Substitutions in an antibody Fv against a type 1 fimbrial protein

The target was a type 1 fimbrial protein from Enterobacterales: MQLNKTLLAAMVSLGMVSAAQASSGKIDFEGEVVDSACSVEAGDLLQSINFGALSQSSLNGGGMSAPEDINIILKNCDTTTLKNATITFGGATGHGDTFGVSGVDNVGVLLQHGGTTIKPGESVDRALIPGDNTLSFQAMAMGDADGTLKPVGTGKFSGTADFKIDYN

The starting Fv, with each chain numbered sequentially: VH: EVQLQQSGAELVRPGASVKLSCTASGFTITGQFMHWVKQRPEQGLEWIGRIYPSQGYTRYAPKFQDKATITADTSSNTAYLQLSSLTSEDTAVYYCTRIGLYDPNSKFYWGQGTTLTVSS VL: DIQMTQTTSSLSASLGDRVTISCRASQDIRKYLNWYQQKPDGTVKLLIYYASNLQSGVPSRFSGSGSGTDYSLTISNLEQEDIATYFCQQQYGNYVTFGGGTKLEIK

Here is the predicted structure of the unmutated complex.
Amino acid sequence: MQLNKTLLAAMVSLGMVSAAQASSGKIDFEGEVVDSACSVEAGDLLQSINFGALSQSSLNGGGMSAPEDINIILKNCDTTTLKNATITFGGATGHGDTFGVSGVDNVGVLLQHGGTTIKPGESVDRALIPGDNTLSFQAMAMGDADGTLKPVGTGKFSGTADFKIDYN
Amino acid sequence: EVQLQQSGAELVRPGASVKLSCTASGFTITGQFMHWVKQRPEQGLEWIGRIYPSQGYTRYAPKFQDKATITADTSSNTAYLQLSSLTSEDTAVYYCTRIGLYDPNSKFYWGQGTTLTVSS
Amino acid sequence: DIQMTQTTSSLSASLGDRVTISCRASQDIRKYLNWYQQKPDGTVKLLIYYASNLQSGVPSRFSGSGSGTDYSLTISNLEQEDIATYFCQQQYGNYVTFGGGTKLEIK
Repeated sequence: MQLNKTLLAAMVSLGMVSAAQASSGKIDFEGEVVDSACSVEAGDLLQSINFGALSQSSLNGGGMSAPEDINIILKNCDTTTLKNATITFGGATGHGDTFGVSGVDNVGVLLQHGGTTIKPGESVDRALIPGDNTLSFQAMAMGDADGTLKPVGTGKFSGTADFKIDYN
Repeated sequence: EVQLQQSGAELVRPGASVKLSCTASGFTITGQFMHWVKQRPEQGLEWIGRIYPSQGYTRYAPKFQDKATITADTSSNTAYLQLSSLTSEDTAVYYCTRIGLYDPNSKFYWGQGTTLTVSS
Repeated sequence: DIQMTQTTSSLSASLGDRVTISCRASQDIRKYLNWYQQKPDGTVKLLIYYASNLQSGVPSRFSGSGSGTDYSLTISNLEQEDIATYFCQQQYGNYVTFGGGTKLEIK
């Protein structure tokens, strides 16, 4: 099998890197160097929580799923000048204090730290120690208080919360 | 200082109802779950139920579903336990508590308890 | 409903001893288990949360371990003030439940 000069010229005009009788690809390297007290593990920046299959009856009337752990590890913290972290959560508003989801009516996600609810837009403060600091949160699917007039729907649901970490 | 202050001892007759109170100081009950726990002298701790005061979400242990009503007043920072159709089996100490799922920084408190005696 | 079982209802030990109190859940509770100390005067305090984390202000002679359905509280170097009843408690299910308690007495 012979490579045609016309094919090679077309590949060059499209800016493609040509590989001899093989596929070519690229690996992107991205990152950020910041003036901050800590770094965050890449896996902790994009987490996915799956609540599994939940029964309507267990959620109706303010019922909750079993909790799912969310851990954010602040690594290699240097506390000589910046001694605190503030974690701010954003996302859609659900019923009551929950984060909103789509796909199923009358269910939201309650986010807690140390048993205290974090509403969309709220923050948690952490006094840092040198080295690694683990921030632990729990998420629960939660139904609306009125399980009779606002029963939890059926189907798949999804939602997103974002977070930002500031040091001071 | 964080504190859960419960109402005083009650002596009531069988068949009556009683309402116990638990007032928080040093934190707001809004955004927290507040719990009630029963303890008879010869039995351990029994969970009655919980409330999420911001929206009034309640959940009861099956044993207490028809016995107990948990309410809260966020303006007075107070949780309540109402017990109905009292019998001698309701004679116990009742605690309010803030139970967290995971509480590394917490002031994790129980109230001092309220003694209820049901006597004919 | 998740049942919590503490098979030992009372335990007698000497000062300085190491004791272990067991707690079994009727299903996997994924470490959502707390340990409480109740003094004879009725005062209740949290010792251990999330199976193994020591609550602030609790002496380091207390420790917790376990996962799945089997959990334990260990008290090393027993002191007179450790005379109490010890309860495990789960908060994984939709209902909270307590173990039956283990009364610790010191000879």

Nothing was measured in the laboratory, and every structure and outcome described here came from computational prediction.

The first trial changed heavy Gln55 to Tyr in CDR-H2 and light Tyr32 to Asn in CDR-L1. It ranked far worse. Gln55 had rested against target Gly96, while Tyr32 had touched target Pro67 and Gln138 and hydrogen-bonded to Asp69. The variant could not be placed reliably on the target. Losing the light-chain ring may have mattered, but the two effects could not be separated, and the starting design remained the parent sequence.

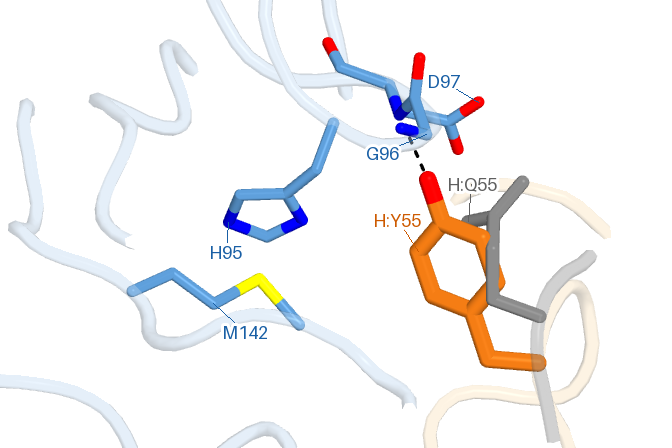
Heavy Gln55 to Tyr near target His95, Gly96 and Asp97, with the old side chain gray, the new one orange and target residues blue. The close-ups each come from a single predicted structure, whose polar contacts are dashed; the text follows the consensus of the predictions, so the two can differ.

With heavy Leu101 changed to Phe in CDR-H3, the modelled interface improved. Leucine had contacted target Gln138 and Met140. Phenylalanine kept both and also reached Pro67, Gln112, Gly114 and Gly115, while heavy Asp103 gained a hydrogen bond to target His113. The broad ring probably covered more of a surface left open by the glycines' lack of side chains. This variant became the parent sequence.

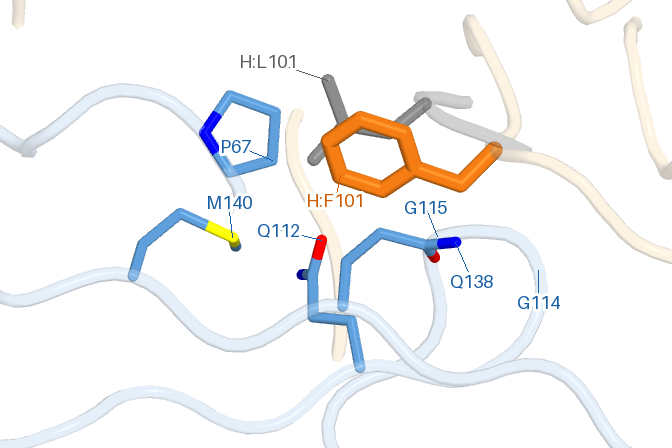
Heavy Leu101 to Phe among target Pro67, Gln112, Gly114, Gly115, Gln138 and Met140.

Changing light Tyr50 to Phe in CDR-L2 left predicted binding unchanged. Removing the hydroxyl ended a hydrogen bond to target Asp69, which the ring now only grazed. That bond seemed dispensable, perhaps because light Tyr32 also bonded to Asp69. The parent sequence kept its tyrosine.

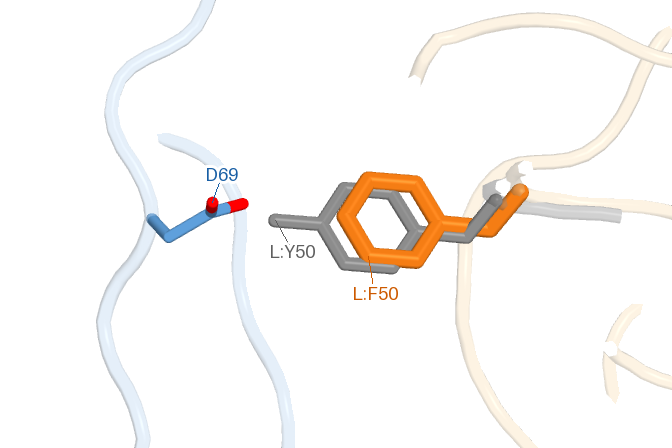
Light Tyr50 to Phe beside target Asp69.

Heavy Arg50 to Leu, in CDR-H2, was predicted to impair binding. Arginine had made only marginal contact with target Met64, and leucine made no consistent contact. Nearby, heavy Phe33 lost its packing with target Met142, heavy Tyr57 its packing with His95, and heavy Arg59 its bond to the Ser58 backbone. A new bond from heavy Gln32 to target Thr116 evidently did not compensate. Arg50 may have helped position its neighbours, and it was retained.

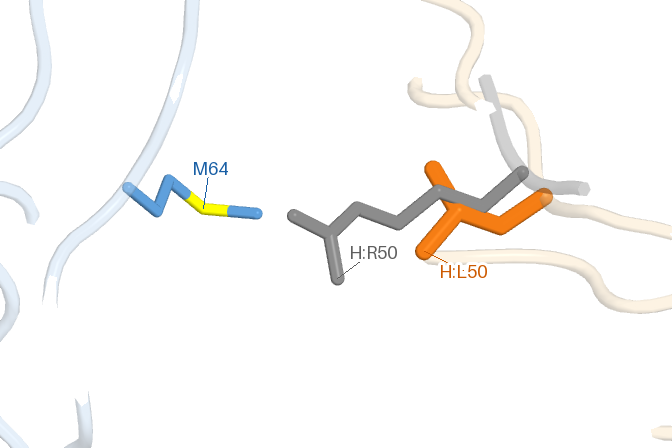
Heavy Arg50 to Leu near target Met64.

The next trial paired light Tyr92 to Ala with light Asn94 to Arg, both in CDR-L3, and the modelled interface deteriorated sharply. Tyr92 had lain against target Ala66 and Pro67, and Asn94 had hydrogen-bonded to the backbone of Ser58 and Met64. The variant had no dependable binding arrangement. Removing the ring, crowding the target backbone with a long arginine, or both could have been responsible. Neither substitution was kept.

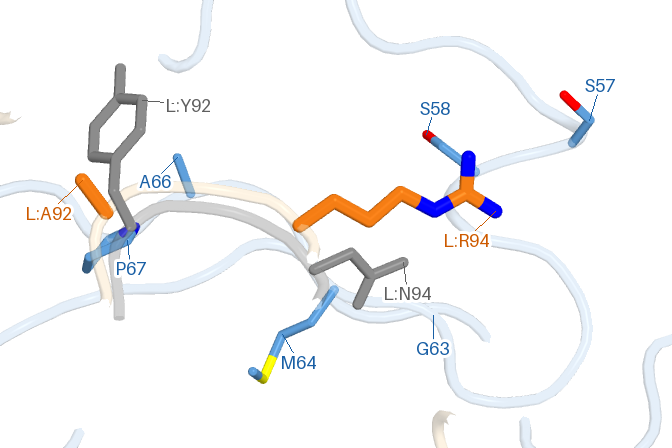
Light Tyr92 to Ala and Asn94 to Arg, with target Ser58, Met64, Ala66 and Pro67.

Heavy Gln55 to Met ranked about level with the parent sequence. Glutamine had touched target Gly96 and hydrogen-bonded to Asp97, whereas methionine made packing contacts with both and with Met142. Heavy Tyr57 gained a bond to the target Ala145 backbone, but heavy Arg59 and Asp103 lost theirs to target Ser58 and His113. Extra packing appeared to offset lost polar contacts, and glutamine stayed.

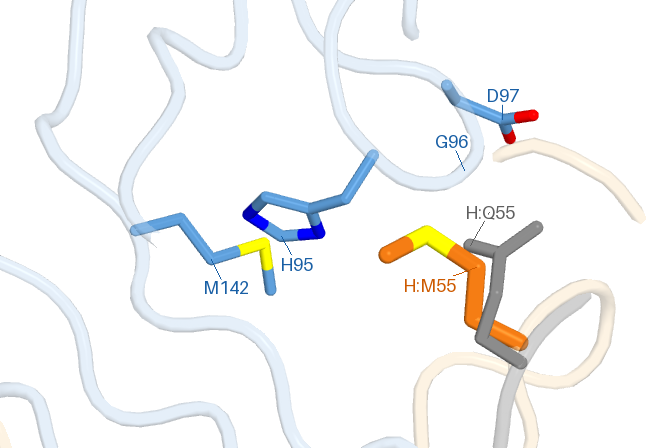
Heavy Gln55 to Met with target His95, Gly96, Asp97 and Met142.

Predicted binding was reduced when heavy Tyr57, in CDR-H2, was changed to Arg. Tyrosine had fitted against target Gly62, His95, Met142 and Ala145, with a hydrogen bond to His95. Arginine preserved that bond and added a salt bridge to Asp144, but gave up the packing with Gly62 and His95. Heavy Phe33 also lost contact with target Met142. The ring's shape seemed more valuable here than a charge pair, and the substitution was dropped.

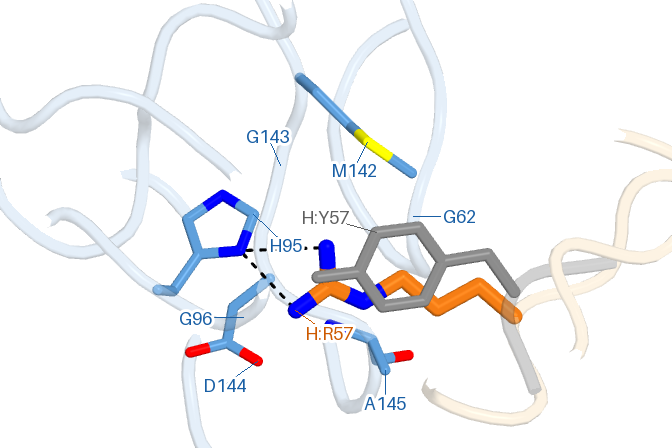
Heavy Tyr57 to Arg among target Gly62, His95, Met142, Asp144 and Ala145.

Heavy Pro104 to Asp in CDR-H3, together with light Arg30 to Lys in CDR-L1, had a neutral predicted effect. Aspartate formed a salt bridge with target Arg126, which proline had only skimmed. The shorter lysine, however, failed to maintain Arg30's salt bridge to target Glu68. Gain and loss may have cancelled, though neither substitution was tested alone. The parent sequence stood.

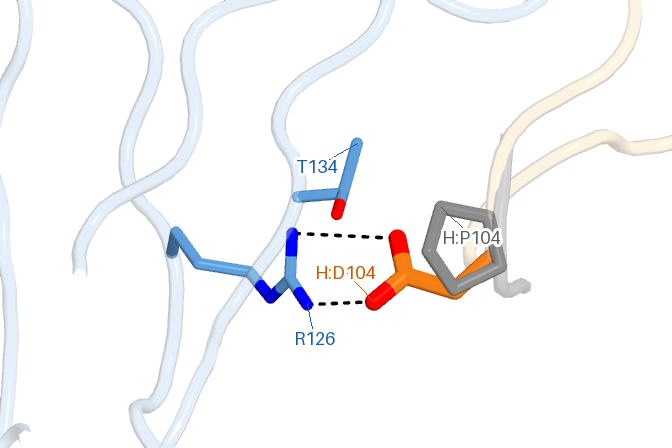
Heavy Pro104 to Asp near target Arg126 and Thr134.

For light Tyr92 to Phe, predicted binding was unchanged. The ring still met target Ala66 but no longer Pro67. Light Arg30 picked up a bond to the Pro67 backbone, and heavy Phe101 lost contact with target Gly115. The hydroxyl thus appeared unnecessary, but removing it offered no advantage, so Tyr92 remained.

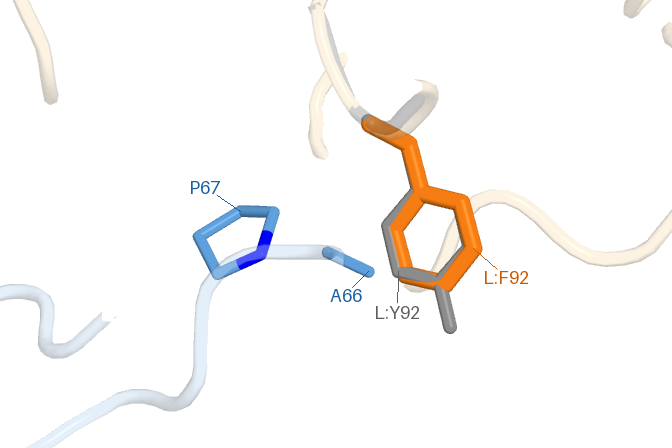
Light Tyr92 to Phe beside target Ala66 and Pro67.

Heavy Gly31 to Arg in CDR-H1 was combined with light Asn94 to Asp, and the pair ranked better. Arg31 preserved glycine's backbone hydrogen bonds to target Thr117, added packing with Thr117 and Lys119, and formed a salt bridge to Glu122, despite sitting near the like charge of Lys119. Asp94 lay only loosely against target Ser58, Gly63 and Met64, without asparagine's backbone bonds. Arginine's new contacts offered a plausible explanation, but no variant isolated its contribution. Both substitutions entered the parent sequence.

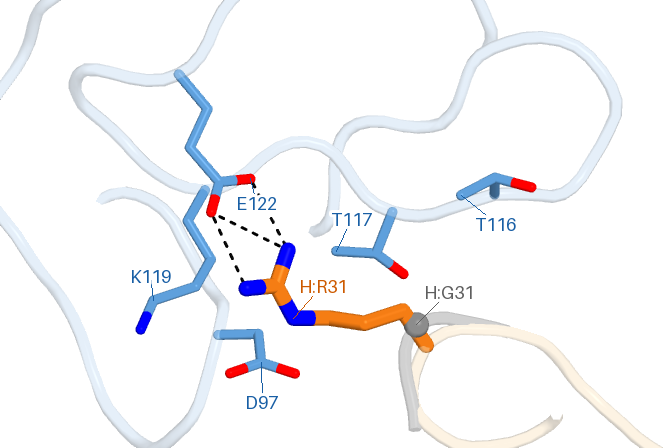
Heavy Gly31 to Arg with target Thr117, Lys119 and Glu122.

Heavy Phe33 to Leu, also in CDR-H1, was predicted to improve binding. Phenylalanine had contacted target Met64, Leu110, Gln112 and Met142, of which leucine kept only Met64. Around it, heavy Tyr52 reached target Leu110, heavy Arg50 bonded to the Gly62 backbone, and heavy Gln55 bonded to His95 as heavy Tyr57 let go of it. The smaller side chain may have allowed CDR-H2 to settle more favorably. Leu33 was carried forward.

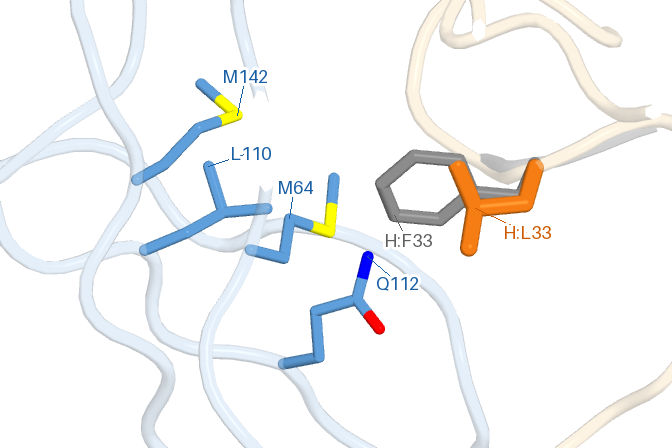
Heavy Phe33 to Leu among target Met64, Leu110, Gln112 and Met142.

The predicted effect of heavy Asp103 to Glu, in CDR-H3, was negative. Aspartate had been only lightly in touch with target His113 and Gly114, and the longer glutamate leaned against His113. Although heavy Tyr57 regained target His95, heavy Tyr52 lost Leu110 and heavy Gln55 lost its bonds to His95 and the Asp97 backbone. The added length may have shifted the fit, as the local contact alone did not explain the result. Asp103 was retained.

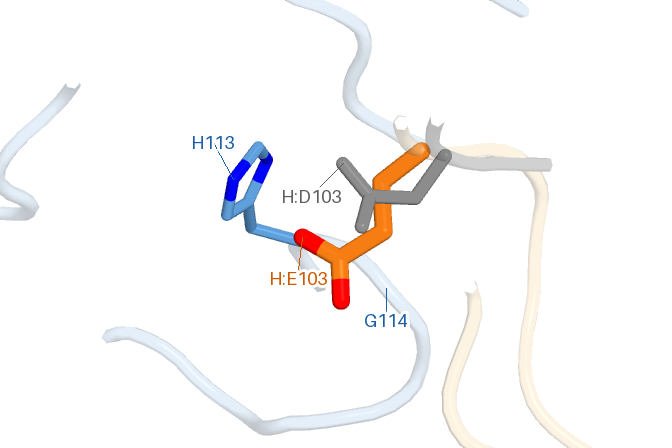
Heavy Asp103 to Glu near target His113 and Gly114.

A variant with heavy Tyr102 to Lys in CDR-H3 and light Gln55 to Glu in CDR-L2 ranked far worse. Lysine touched target Ser136 as tyrosine had, and light position 55 had no stable target contact in either form. Heavy Phe101 lost its packing with target Met140, but this small shift hardly accounted for so large a decline. Neither substitution could be singled out, and both were discarded.

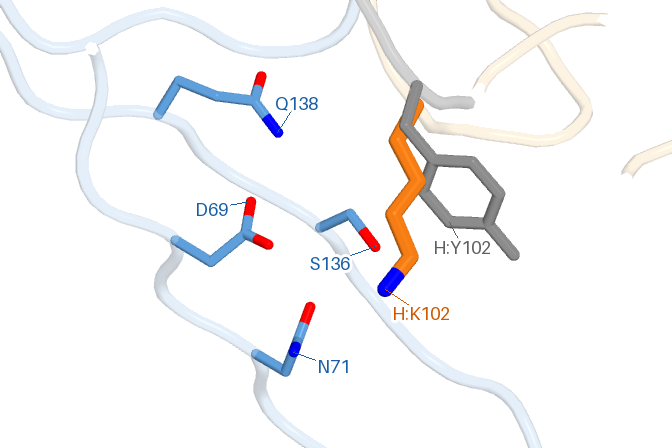
Heavy Tyr102 to Lys with target Asp69, Asn71, Ser136 and Gln138.

When heavy Gln55 was changed to Glu, predicted binding was greatly reduced. Glutamate kept glutamine's contact with target Gly96 and its bonds to His95 and the Asp97 backbone, but placed a negative charge beside the Asp97 carboxylate. Heavy Arg50, heavy Tyr52 and light Asp94 also lost interactions with the target. Since uncharged methionine had been tolerated here in an earlier parent sequence, repulsion was the likely cause. Glutamine stayed.

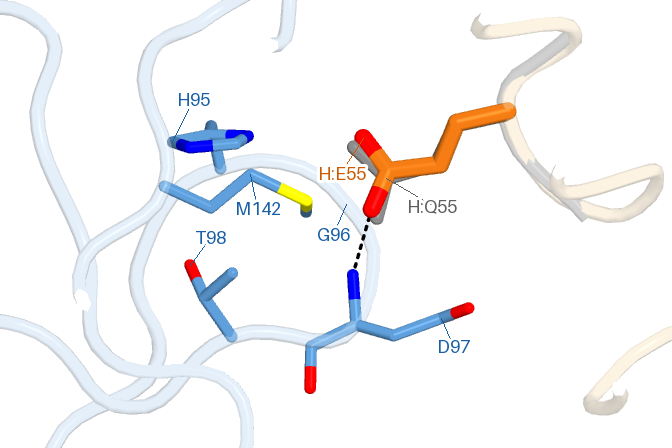
Heavy Gln55 to Glu with target His95, Gly96 and Asp97.

The best design carried heavy Gly31 to Arg, Phe33 to Leu and Leu101 to Phe, plus light Asn94 to Asp. It ranked far better than the start, and its interface was predicted with confidence.

Its sequence was: VH: EVQLQQSGAELVRPGASVKLSCTASGFTITRQLMHWVKQRPEQGLEWIGRIYPSQGYTRYAPKFQDKATITADTSSNTAYLQLSSLTSEDTAVYYCTRIGFYDPNSKFYWGQGTTLTVSS VL: DIQMTQTTSSLSASLGDRVTISCRASQDIRKYLNWYQQKPDGTVKLLIYYASNLQSGVPSRFSGSGSGTDYSLTISNLEQEDIATYFCQQQYGDYVTFGGGTKLEIK

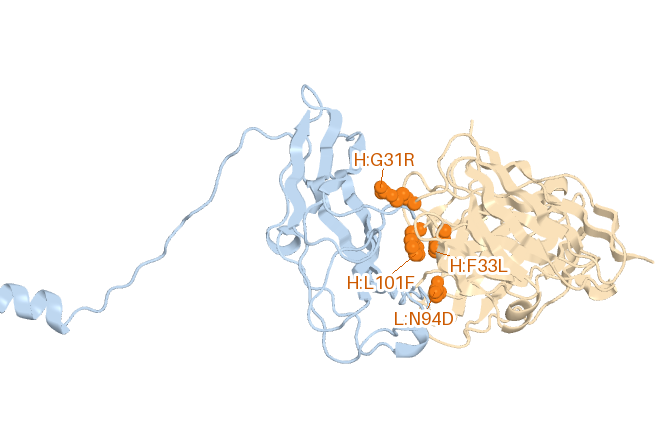
The final complex, with the target pale blue, the binder pale orange and the side chains that differ from the start as orange spheres.

Overall, the predictions favored an aromatic ring at heavy 101 against target Pro67, Gly114, Gly115, Gln138 and Met140, tyrosine at heavy 57 against Met142 and Ala145, and a smaller hydrophobic residue at heavy 33 against Met64. They favored keeping heavy Arg50 and Asp103, with an uncharged residue at heavy 55 beside target Asp97. Heavy Arg31, bridging to target Glu122, was favored in combination with light Asp94. Heavy Tyr52, Arg59 and Arg98 supplied hydrogen bonds in the final model but were never varied.

On the light chain, Arg30 and Tyr32 engaged the target's Pro67 to Asp69 stretch, and either tyrosine or phenylalanine served at positions 50 and 92. The predictions argued against a negative charge at heavy 55, arginine at heavy 57, leucine at heavy 50 and a longer acid at heavy 103. They also suggested caution in replacing light Tyr32, light Tyr92 or heavy Tyr102 with non-aromatic residues, although that evidence came only from paired substitutions.